Designing a helical minibinder against a Bet V I allergen

How does a small helical protein grip a surface that is greasy in some places and charged in others? The site on this Bet V I allergen from Sordariomycetes mixes hydrocarbon side chains with charged groups and exposed backbone. A binder must cover the nonpolar parts without leaving buried polar groups short of partners.

The target sequence is MDKEKTHEVVRVIDAPVSEVWAIISAFGSERLWFPGVVKSSLDGFGIGAVRTLTFDNGTVVHERLEVADPQTHTIRYLILDGVPNTTNPRGTLRPNGIEGDKTEFSWSGASDWTDPSFKPVLAGILDEMFKGCMDAVAQKLK

The starting binder sequence is GKFDFNLTEDMSYDELIQIAIEVYEISEEYGDNELSNKVFKLIVKFNKRYAKIEEEKLEELREELYDEVEEVIEELEERHG

Predicted starting complex, target first:
């Protein structure tokens, strides 16, 4: 099955990429910046490590780190809990430094779909979550 | 003290960052923006170095972080303990 992008948000953050990277690459520290996360932890280090995020609504998510490349500022993770009607749902974060000490921050979700009728619903959820997270990172770095 | 962090000298870099996050959260609960901002900047500063660190320098970075975490714990106790 072809992996297909479910959704992507791209925002400019008024902060250097090194600072954005320092926040998002600190796996296990997501309660620092990720809206709604009340507990976060990391089991292991590096590729294959699993972060656990507990949200204020009781939801718990486990995500395995697959890519963490400081040269390209790329993070990719697999959502171990799964997403309904998908196989191998993944997120990819890619902040890129741009002129003026700003960051063009891309966050995308992708998966193989067994029932693509749910794709618009998931895209809406990702849109709200990614934008909220990007706003939170921007606010923390002001 | 009033705040029990169980800080020990053998804690890993990641464990020390988790304590710093806790100090940040408690400072926010007290509305102490001066301390919470200081701790947030500490976390960012060290994570920037950690991302680029050579393995041979990691213990030195961990020791520096330990000292800074101990200092912000003492500051939290002084202000709100």
């Amino acid at each position: 099955m072809d992996k297909e992008k479910t959704h992507e948000v791209v925002r400019v953050i008024d902060a250097p990429v090194s600072e954005v990277w320092a926040i998002i690459s600190a796996f296990g520290s997501e309660r620092l910046w990720f809206p709604g996360v009340v507990k976060s932890s990391l089991d292991g280090f590096g590729i294959g490590a699993v972060r656990t995020l507990t949200f204020d609504n009781g939801t718990v998510v486990h995500e395995r780190l697959e890519v963490a490349d400081p040269q390209t500022h790329t993070i990719r993770y697999l959502i171990l809990d799964g997403v309904p009607n998908t196989t191998n749902p993944r997120g990819t974060l890619r902040p890129n430094g741009i002129e003026g000490d700003k960051t063009e921050f891309s966050w995308s979700g992708a998966s193989d779909w067994t029932d693509p009728s749910f794709k618009p619903v998931l895209a809406g959820i990702l849109d709200e979550m990614f934008k909220g997270c990007m706003d939170a990172v921007a606010q923390k770095l002001k | 003290g009033k705040f029990d962090f169980n800080l020990t000298e053998d804690m890993s870099y990641d464990e020390l960052i988790q304590i710093a996050i806790e100090v940040y959260e408690i400072s926010e609960e007290y509305g102490d923006n001066e301390l919470s901002n200081k701790v947030f900047k500490l976390i960012v500063k060290f994570n920037k170095r950690y991302a680029k660190i050579e393995e041979e320098k990691l213990e030195e970075l961990r020791e520096e972080l330990y000292d800074e975490v101990e200092e912000v714990i003492e500051e939290l106790e002084e202000r709100h303990g």

Both structures and outcomes here are computed, so every verdict on binding is a prediction from a modeled interface. Each candidate is built on the best design so far, called the reference, and compared with it.

What happens with tyrosine in place of the binder's Lys48, which rests against the target's Ser18 and Ala22? The predicted effect is negative, and the starting design remains the reference. The model finds no reliable placement for this candidate. A rigid ring may fit poorly where a flexible chain lies along the target's helix.

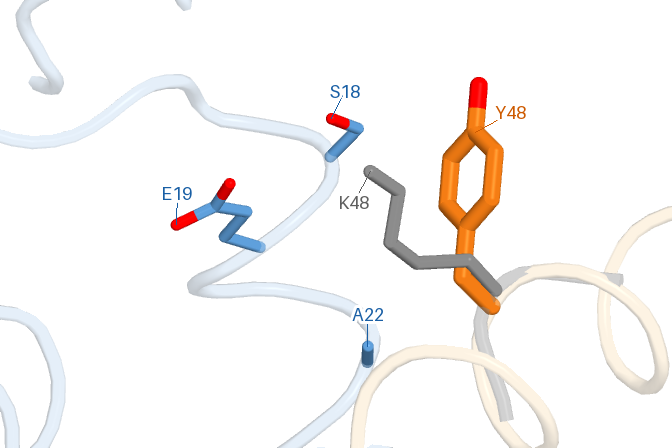
Tyrosine in place of Lys48, overlaid on the reference pose near target Ser18, Glu19 and Ala22, with the old side chain gray, the new one orange and target residues blue. These views use one predicted model apiece and draw its polar contacts as dashes; only those that persist from model to model count as bonds in the text.

How about lysine in place of the binder's Phe40, whose ring sits against target Ile23, Leu32, Lys140 and Leu141? This is predicted to be deleterious. The binding geometry becomes uncertain, plausibly because a charge replaces the ring on a largely oily patch, beside another lysine.

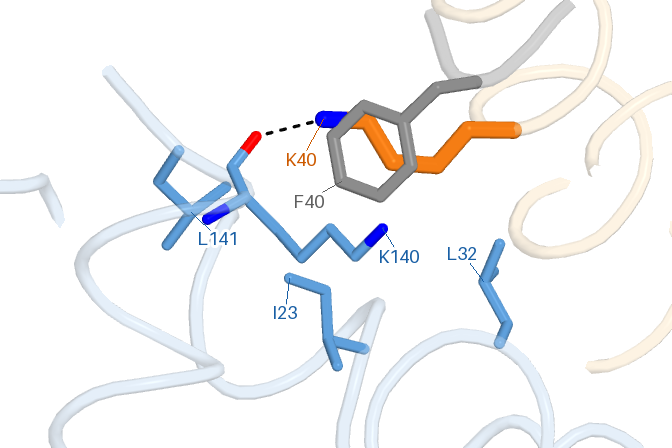
Lysine in place of Phe40, with target Ile23, Leu32, Lys140 and Leu141.

Suppose the binder takes isoleucine in place of Asn47 and methionine in place of Lys48? The asparagine touches target Ala22 and Ala26, and the lysine Ser18 and Ala22. The candidate scores below the reference and has no dependable pose. Added hydrophobicity alone seems insufficient, though the two effects cannot be separated.

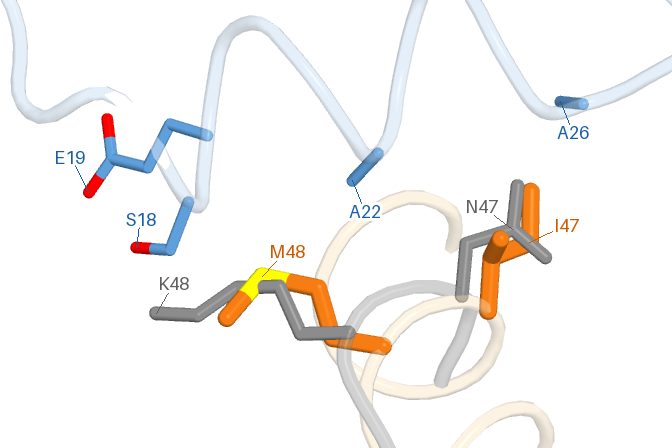
Isoleucine in place of Asn47 and methionine in place of Lys48, with target Ser18, Glu19, Ala22 and Ala26.

What of aspartate in place of Phe40, on the target's Leu32 patch, together with leucine in place of Lys48, beside target Ser18 and Ala22? The predicted effect is negative, and no clear complex emerges. A carboxylate is costly to bury among hydrocarbons, although the leucine may also contribute.

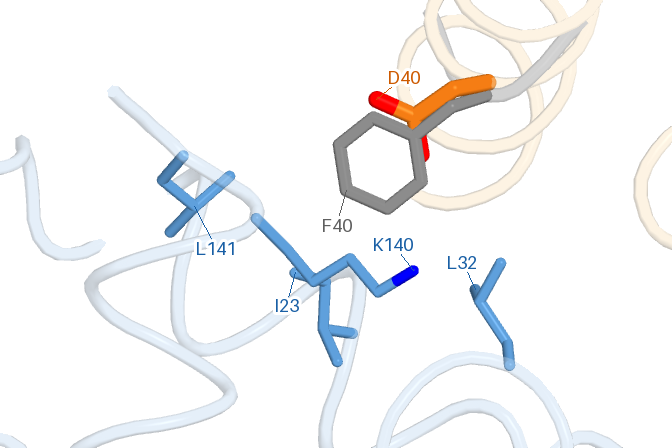
Aspartate in place of Phe40, overlaid on the reference pose near target Ile23, Leu32, Lys140 and Leu141.

On the binder's first helix, what follows from histidine in place of Gln18 and aspartate in place of Glu22? The glutamine hydrogen-bonds to the backbone of target Gly28, while the glutamate only grazes target Arg31. The pair is predicted to be strongly beneficial and becomes the reference. His18 keeps the Gly28 bond, adds bonds to Arg31 and the Ser40 backbone, and lies against both residues. Asp22 forms a salt bridge with Arg31. Elsewhere, binder Lys48 pairs with target Glu19 and binder Ile53 meets target Phe45, while binder Ile43 eases off Leu32. The richer network around Arg31 probably explains the gain, with the credit belonging to the pair.

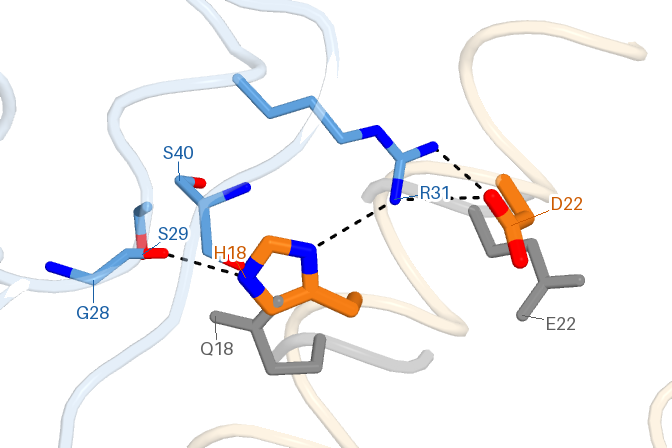
Histidine in place of Gln18 and aspartate in place of Glu22, with target Gly28, Ser29, Arg31 and Ser40.

What do we expect from proline in place of Lys48 and arginine in place of Glu55? The binder's lysine now contacts target Ser18, Glu19 and Ala22, and its glutamate leans on target Phe45. This candidate scores far below the reference, without a trustworthy pose. Proline lacks the amide hydrogen that a helix needs, which makes it a suspect, but the charge reversal could matter too.

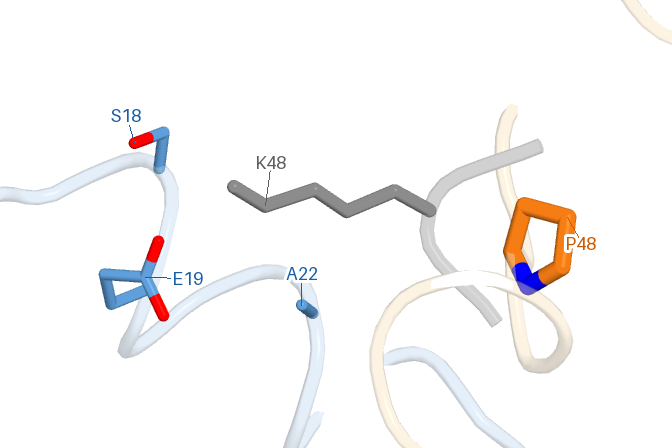
Proline in place of Lys48, overlaid on the reference pose near target Ser18, Glu19 and Ala22.

And serine in place of Lys48 with isoleucine in place of Glu55, at those same contacts? The predicted effect is neutral, so the reference stands. Ser48 gives up the salt bridge and just brushes Ala22, while Ile55 still lies on Phe45. On target Leu32, binder Ile43 gains contact as binder Ile21 loses it. The Glu19 bridge thus looks dispensable, unless other changes compensate for it.

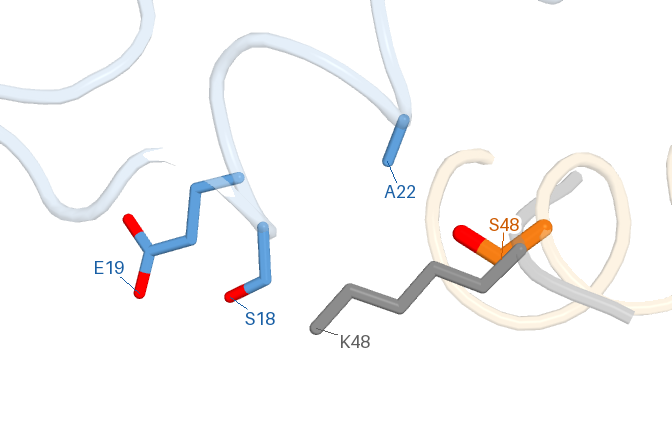
Serine in place of Lys48, with target Ser18, Glu19 and Ala22.

How does the binder fare with arginine in place of Glu25 and tryptophan in place of Phe40? The glutamate forms a salt bridge with target Arg31, and the phenylalanine covers target Leu32, Lys140 and Leu141. The predicted effect is strongly negative, and the model cannot settle on a placement. Two arginines may repel each other, the larger ring may crowd its patch, or both.

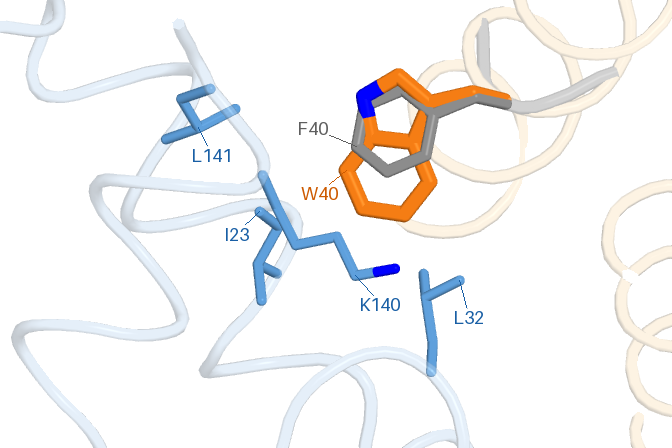
Tryptophan in place of Phe40, overlaid on the reference pose near target Ile23, Leu32, Lys140 and Leu141.

What about glutamate in place of the binder's Tyr50, which rests on target Phe45? This substitution is predicted to be highly deleterious. No convincing pose remains, which suggests that a carboxylate is a poor replacement for an aromatic partner to Phe45.

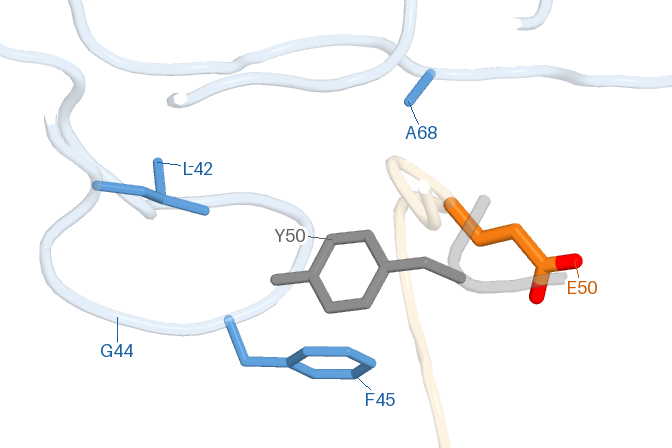
Glutamate in place of Tyr50, overlaid on the reference pose near target Leu42, Gly44, Phe45 and Ala68.

Where does tyrosine in place of His18 lead, combined with glutamine in place of Glu25? The histidine bonds to target Gly28, Arg31 and Ser40, and the glutamate pairs with Arg31. The candidate scores far below the reference, and its position is unresolved. Tyrosine probably cannot reproduce histidine's bonding geometry, and glutamine removes a charge from the same network.

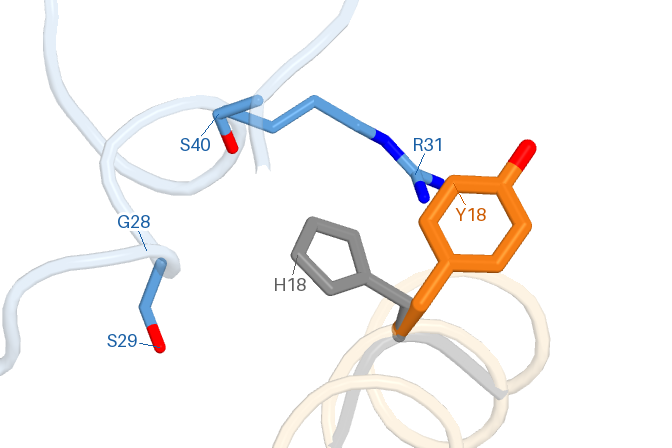
Tyrosine in place of His18, overlaid on the reference pose near target Gly28, Ser29, Arg31 and Ser40.

What if glutamine in place of Glu25, that partner of Arg31, comes with aspartate in place of Ile21, which nestles against target Arg31 and Leu32? The predicted effect is sharply negative, again with no reliable geometry. Losing a nonpolar contact and a salt bridge together is a plausible cause, though neither substitution is isolated.

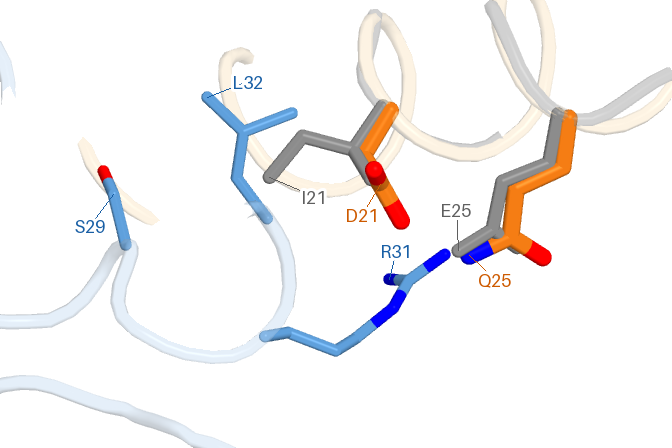
Aspartate in place of Ile21 and glutamine in place of Glu25, overlaid on the reference pose near target Ser29, Arg31 and Leu32.

Now, what does methionine in place of Ile21 do alone, at that contact with Arg31 and Leu32? It is predicted to be strongly deleterious, and the pose is left in doubt. Since both side chains are nonpolar, the compact, branched shape of isoleucine seems to matter.

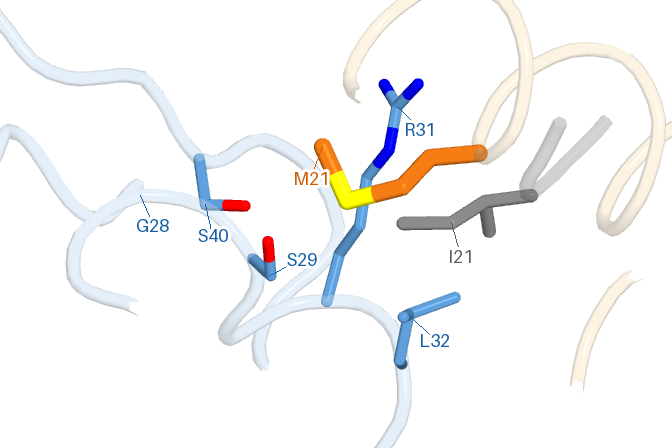
Methionine in place of Ile21, with target Gly28, Ser29, Arg31, Leu32 and Ser40.

What comes of valine in place of Ile43 and glutamine in place of Tyr50? The isoleucine scarcely reaches target Leu32, and the tyrosine lies on target Phe45. This pair scores far below the reference. Val43 packs against Leu32 and Gln50 still meets Phe45, but binder Phe40 loses target Leu141 and the bridge from binder Lys48 to target Glu19 disappears. As with glutamate at position 50, the missing ring may be responsible, although the valine could share the blame.

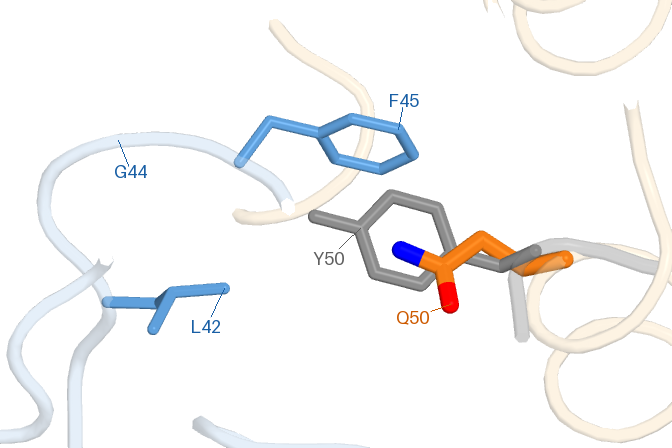
Glutamine in place of Tyr50, with target Leu42, Gly44 and Phe45.

How about glutamine in place of Ala51 and arginine in place of Glu54? The binder's alanine lightly touches target Trp21 and Ser25, and its glutamate just skims target Phe45. The predicted effect is positive, and both substitutions enter the reference. Gln51 rests on Ser25 and hydrogen-bonds to its backbone, while binder Asn47 gains a bond to the backbone of target Ala22. Arg54 remains marginal to the interface, so glutamine's reach is the likelier explanation, though unproven.

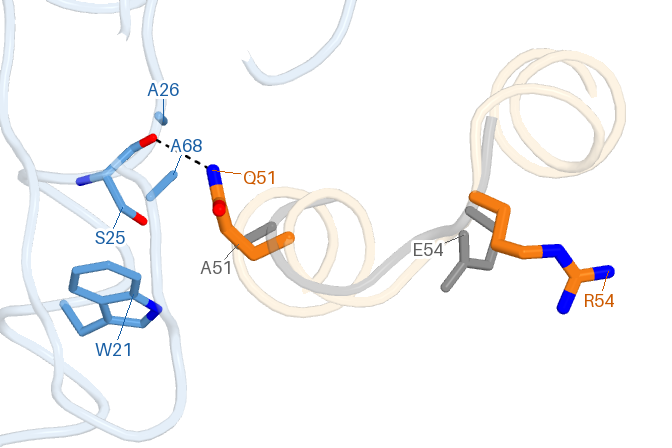
Glutamine in place of Ala51 and arginine in place of Glu54, with target Trp21, Ser25, Ala26 and Ala68.

What then of valine in place of Gln51, the residue bonded to target Ser25? It scores below the reference. Valine contacts Trp21 and Ser25 but cannot hydrogen-bond through its side chain, and binder Asn47 loses its hold on Ala22. This supports a role for a long polar group here.

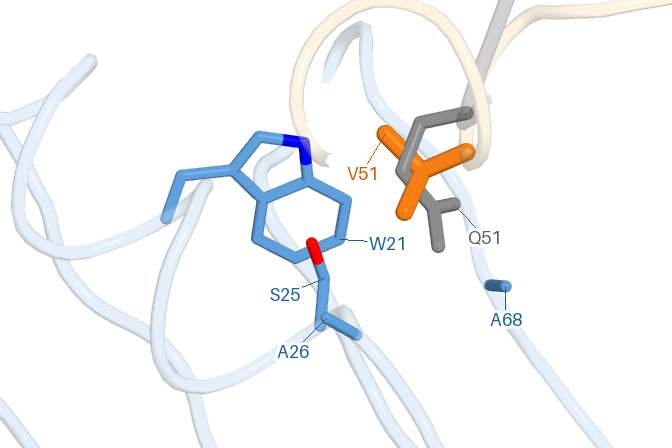
Valine in place of Gln51, with target Trp21, Ser25, Ala26 and Ala68.

And phenylalanine in place of the binder's Asn47, which touches target Ala22 and Ala26 and bonds to the Ala22 backbone? The substitution is predicted to be beneficial and is carried forward. The ring spans target Ala22, Ile23, Ala26, Ser29 and Leu32, and binder His18 gains a backbone hydrogen bond with Arg31. Covering this mostly nonpolar surface apparently outweighs the lost bond. The earlier isoleucine, tried only alongside methionine, may have lacked the breadth.

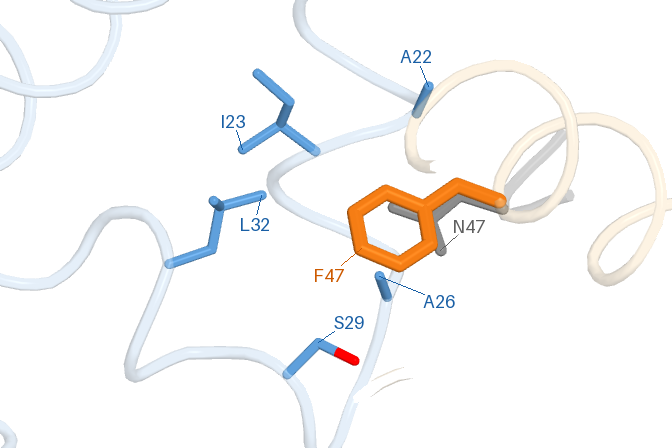
Phenylalanine in place of Asn47, with target Ala22, Ile23, Ala26, Ser29 and Leu32.

What happens with asparagine in place of His18, amid its bonds to target Gly28, Arg31 and Ser40? The candidate scores about level with the reference, which keeps histidine. Asn18 preserves the bonds to Arg31 and Ser40 but lacks the Gly28 bond and the ring's packing. Binder Asp14 meets target Ser41, while binder Gln51 loses its Trp21 packing and a bond to Ser25. A compact polar group seems able to do much of histidine's work.

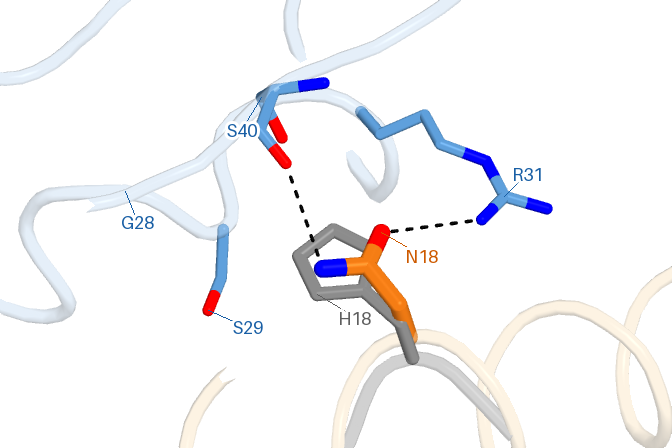
Asparagine in place of His18, with target Gly28, Ser29, Arg31 and Ser40.

How about glutamine in place of His18, in that same network, plus methionine in place of Glu55, which lies on target Phe45? The predicted effect is negative. Met55 keeps the Phe45 contact, and Gln18 bonds to Gly28, Ser40 and Arg31, but without histidine's packing or the backbone bond with Arg31. Both histidine and asparagine make that bond, so its loss may matter, although methionine's part is unknown.

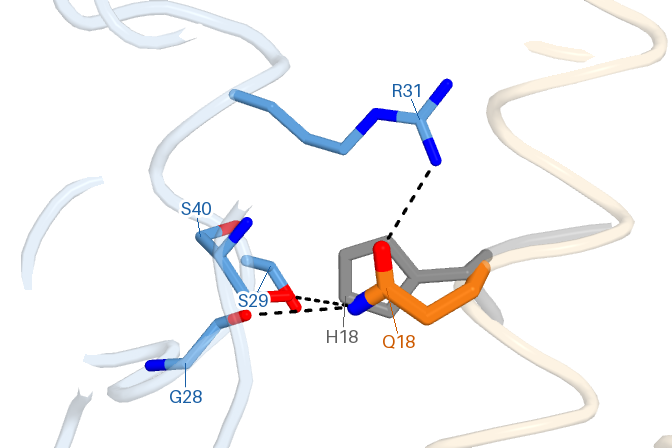
Glutamine in place of His18, with target Gly28, Ser29, Arg31 and Ser40.

What follows from glutamine in place of both Ile17 and Asp22? The binder's isoleucine grazes target Ser29, and its aspartate forms a salt bridge with target Arg31. The pair is predicted to be highly deleterious and yields no credible pose. Removing a charged partner of Arg31 is a likely cause, though losing the isoleucine could also unsettle the binder's fold.

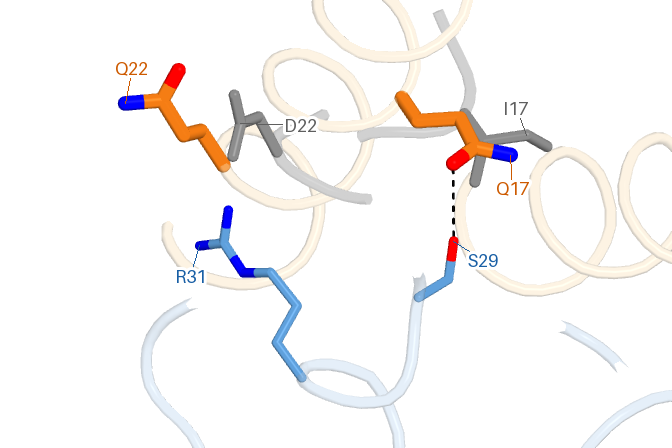
Glutamine in place of Ile17 and of Asp22, with target Ser29 and Arg31.

The best design overall therefore carries His18, Asp22, Phe47, Gln51 and Arg54. It scores far above the start, and its interface is modeled with confidence.

Its sequence is GKFDFNLTEDMSYDELIHIAIDVYEISEEYGDNELSNKVFKLIVKFFKRYQKIREEKLEELREELYDEVEEVIEELEERHG

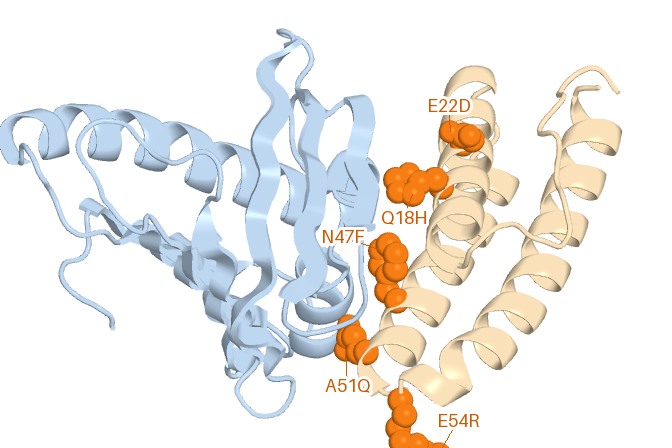
The final complex, with the target pale blue, the binder pale orange and side chains that differ from the start as orange spheres.

So what does this target want? Around its Arg31, the predictions favor acidic side chains at binder positions 22 and 25, with histidine or asparagine at 18 reaching the nearby backbone. On the nonpolar surface around its Leu32, they favor isoleucine at 21 and phenylalanine at 40 and 47, while binder Tyr24, never varied, also touches Leu32 and bonds to target Lys140. They favor tyrosine at 50 against target Phe45, and glutamine at 51 bonding to target Trp21 and Ser25. Positions 48 and 55 allow some latitude, since serine and isoleucine are tolerated together.

The predictions argue against a charge at 40 or 50, methionine at 21, valine at 51 and tyrosine at 48. On the weaker evidence of paired substitutions, they also discourage proline within the second helix and the removal of either acidic partner of Arg31.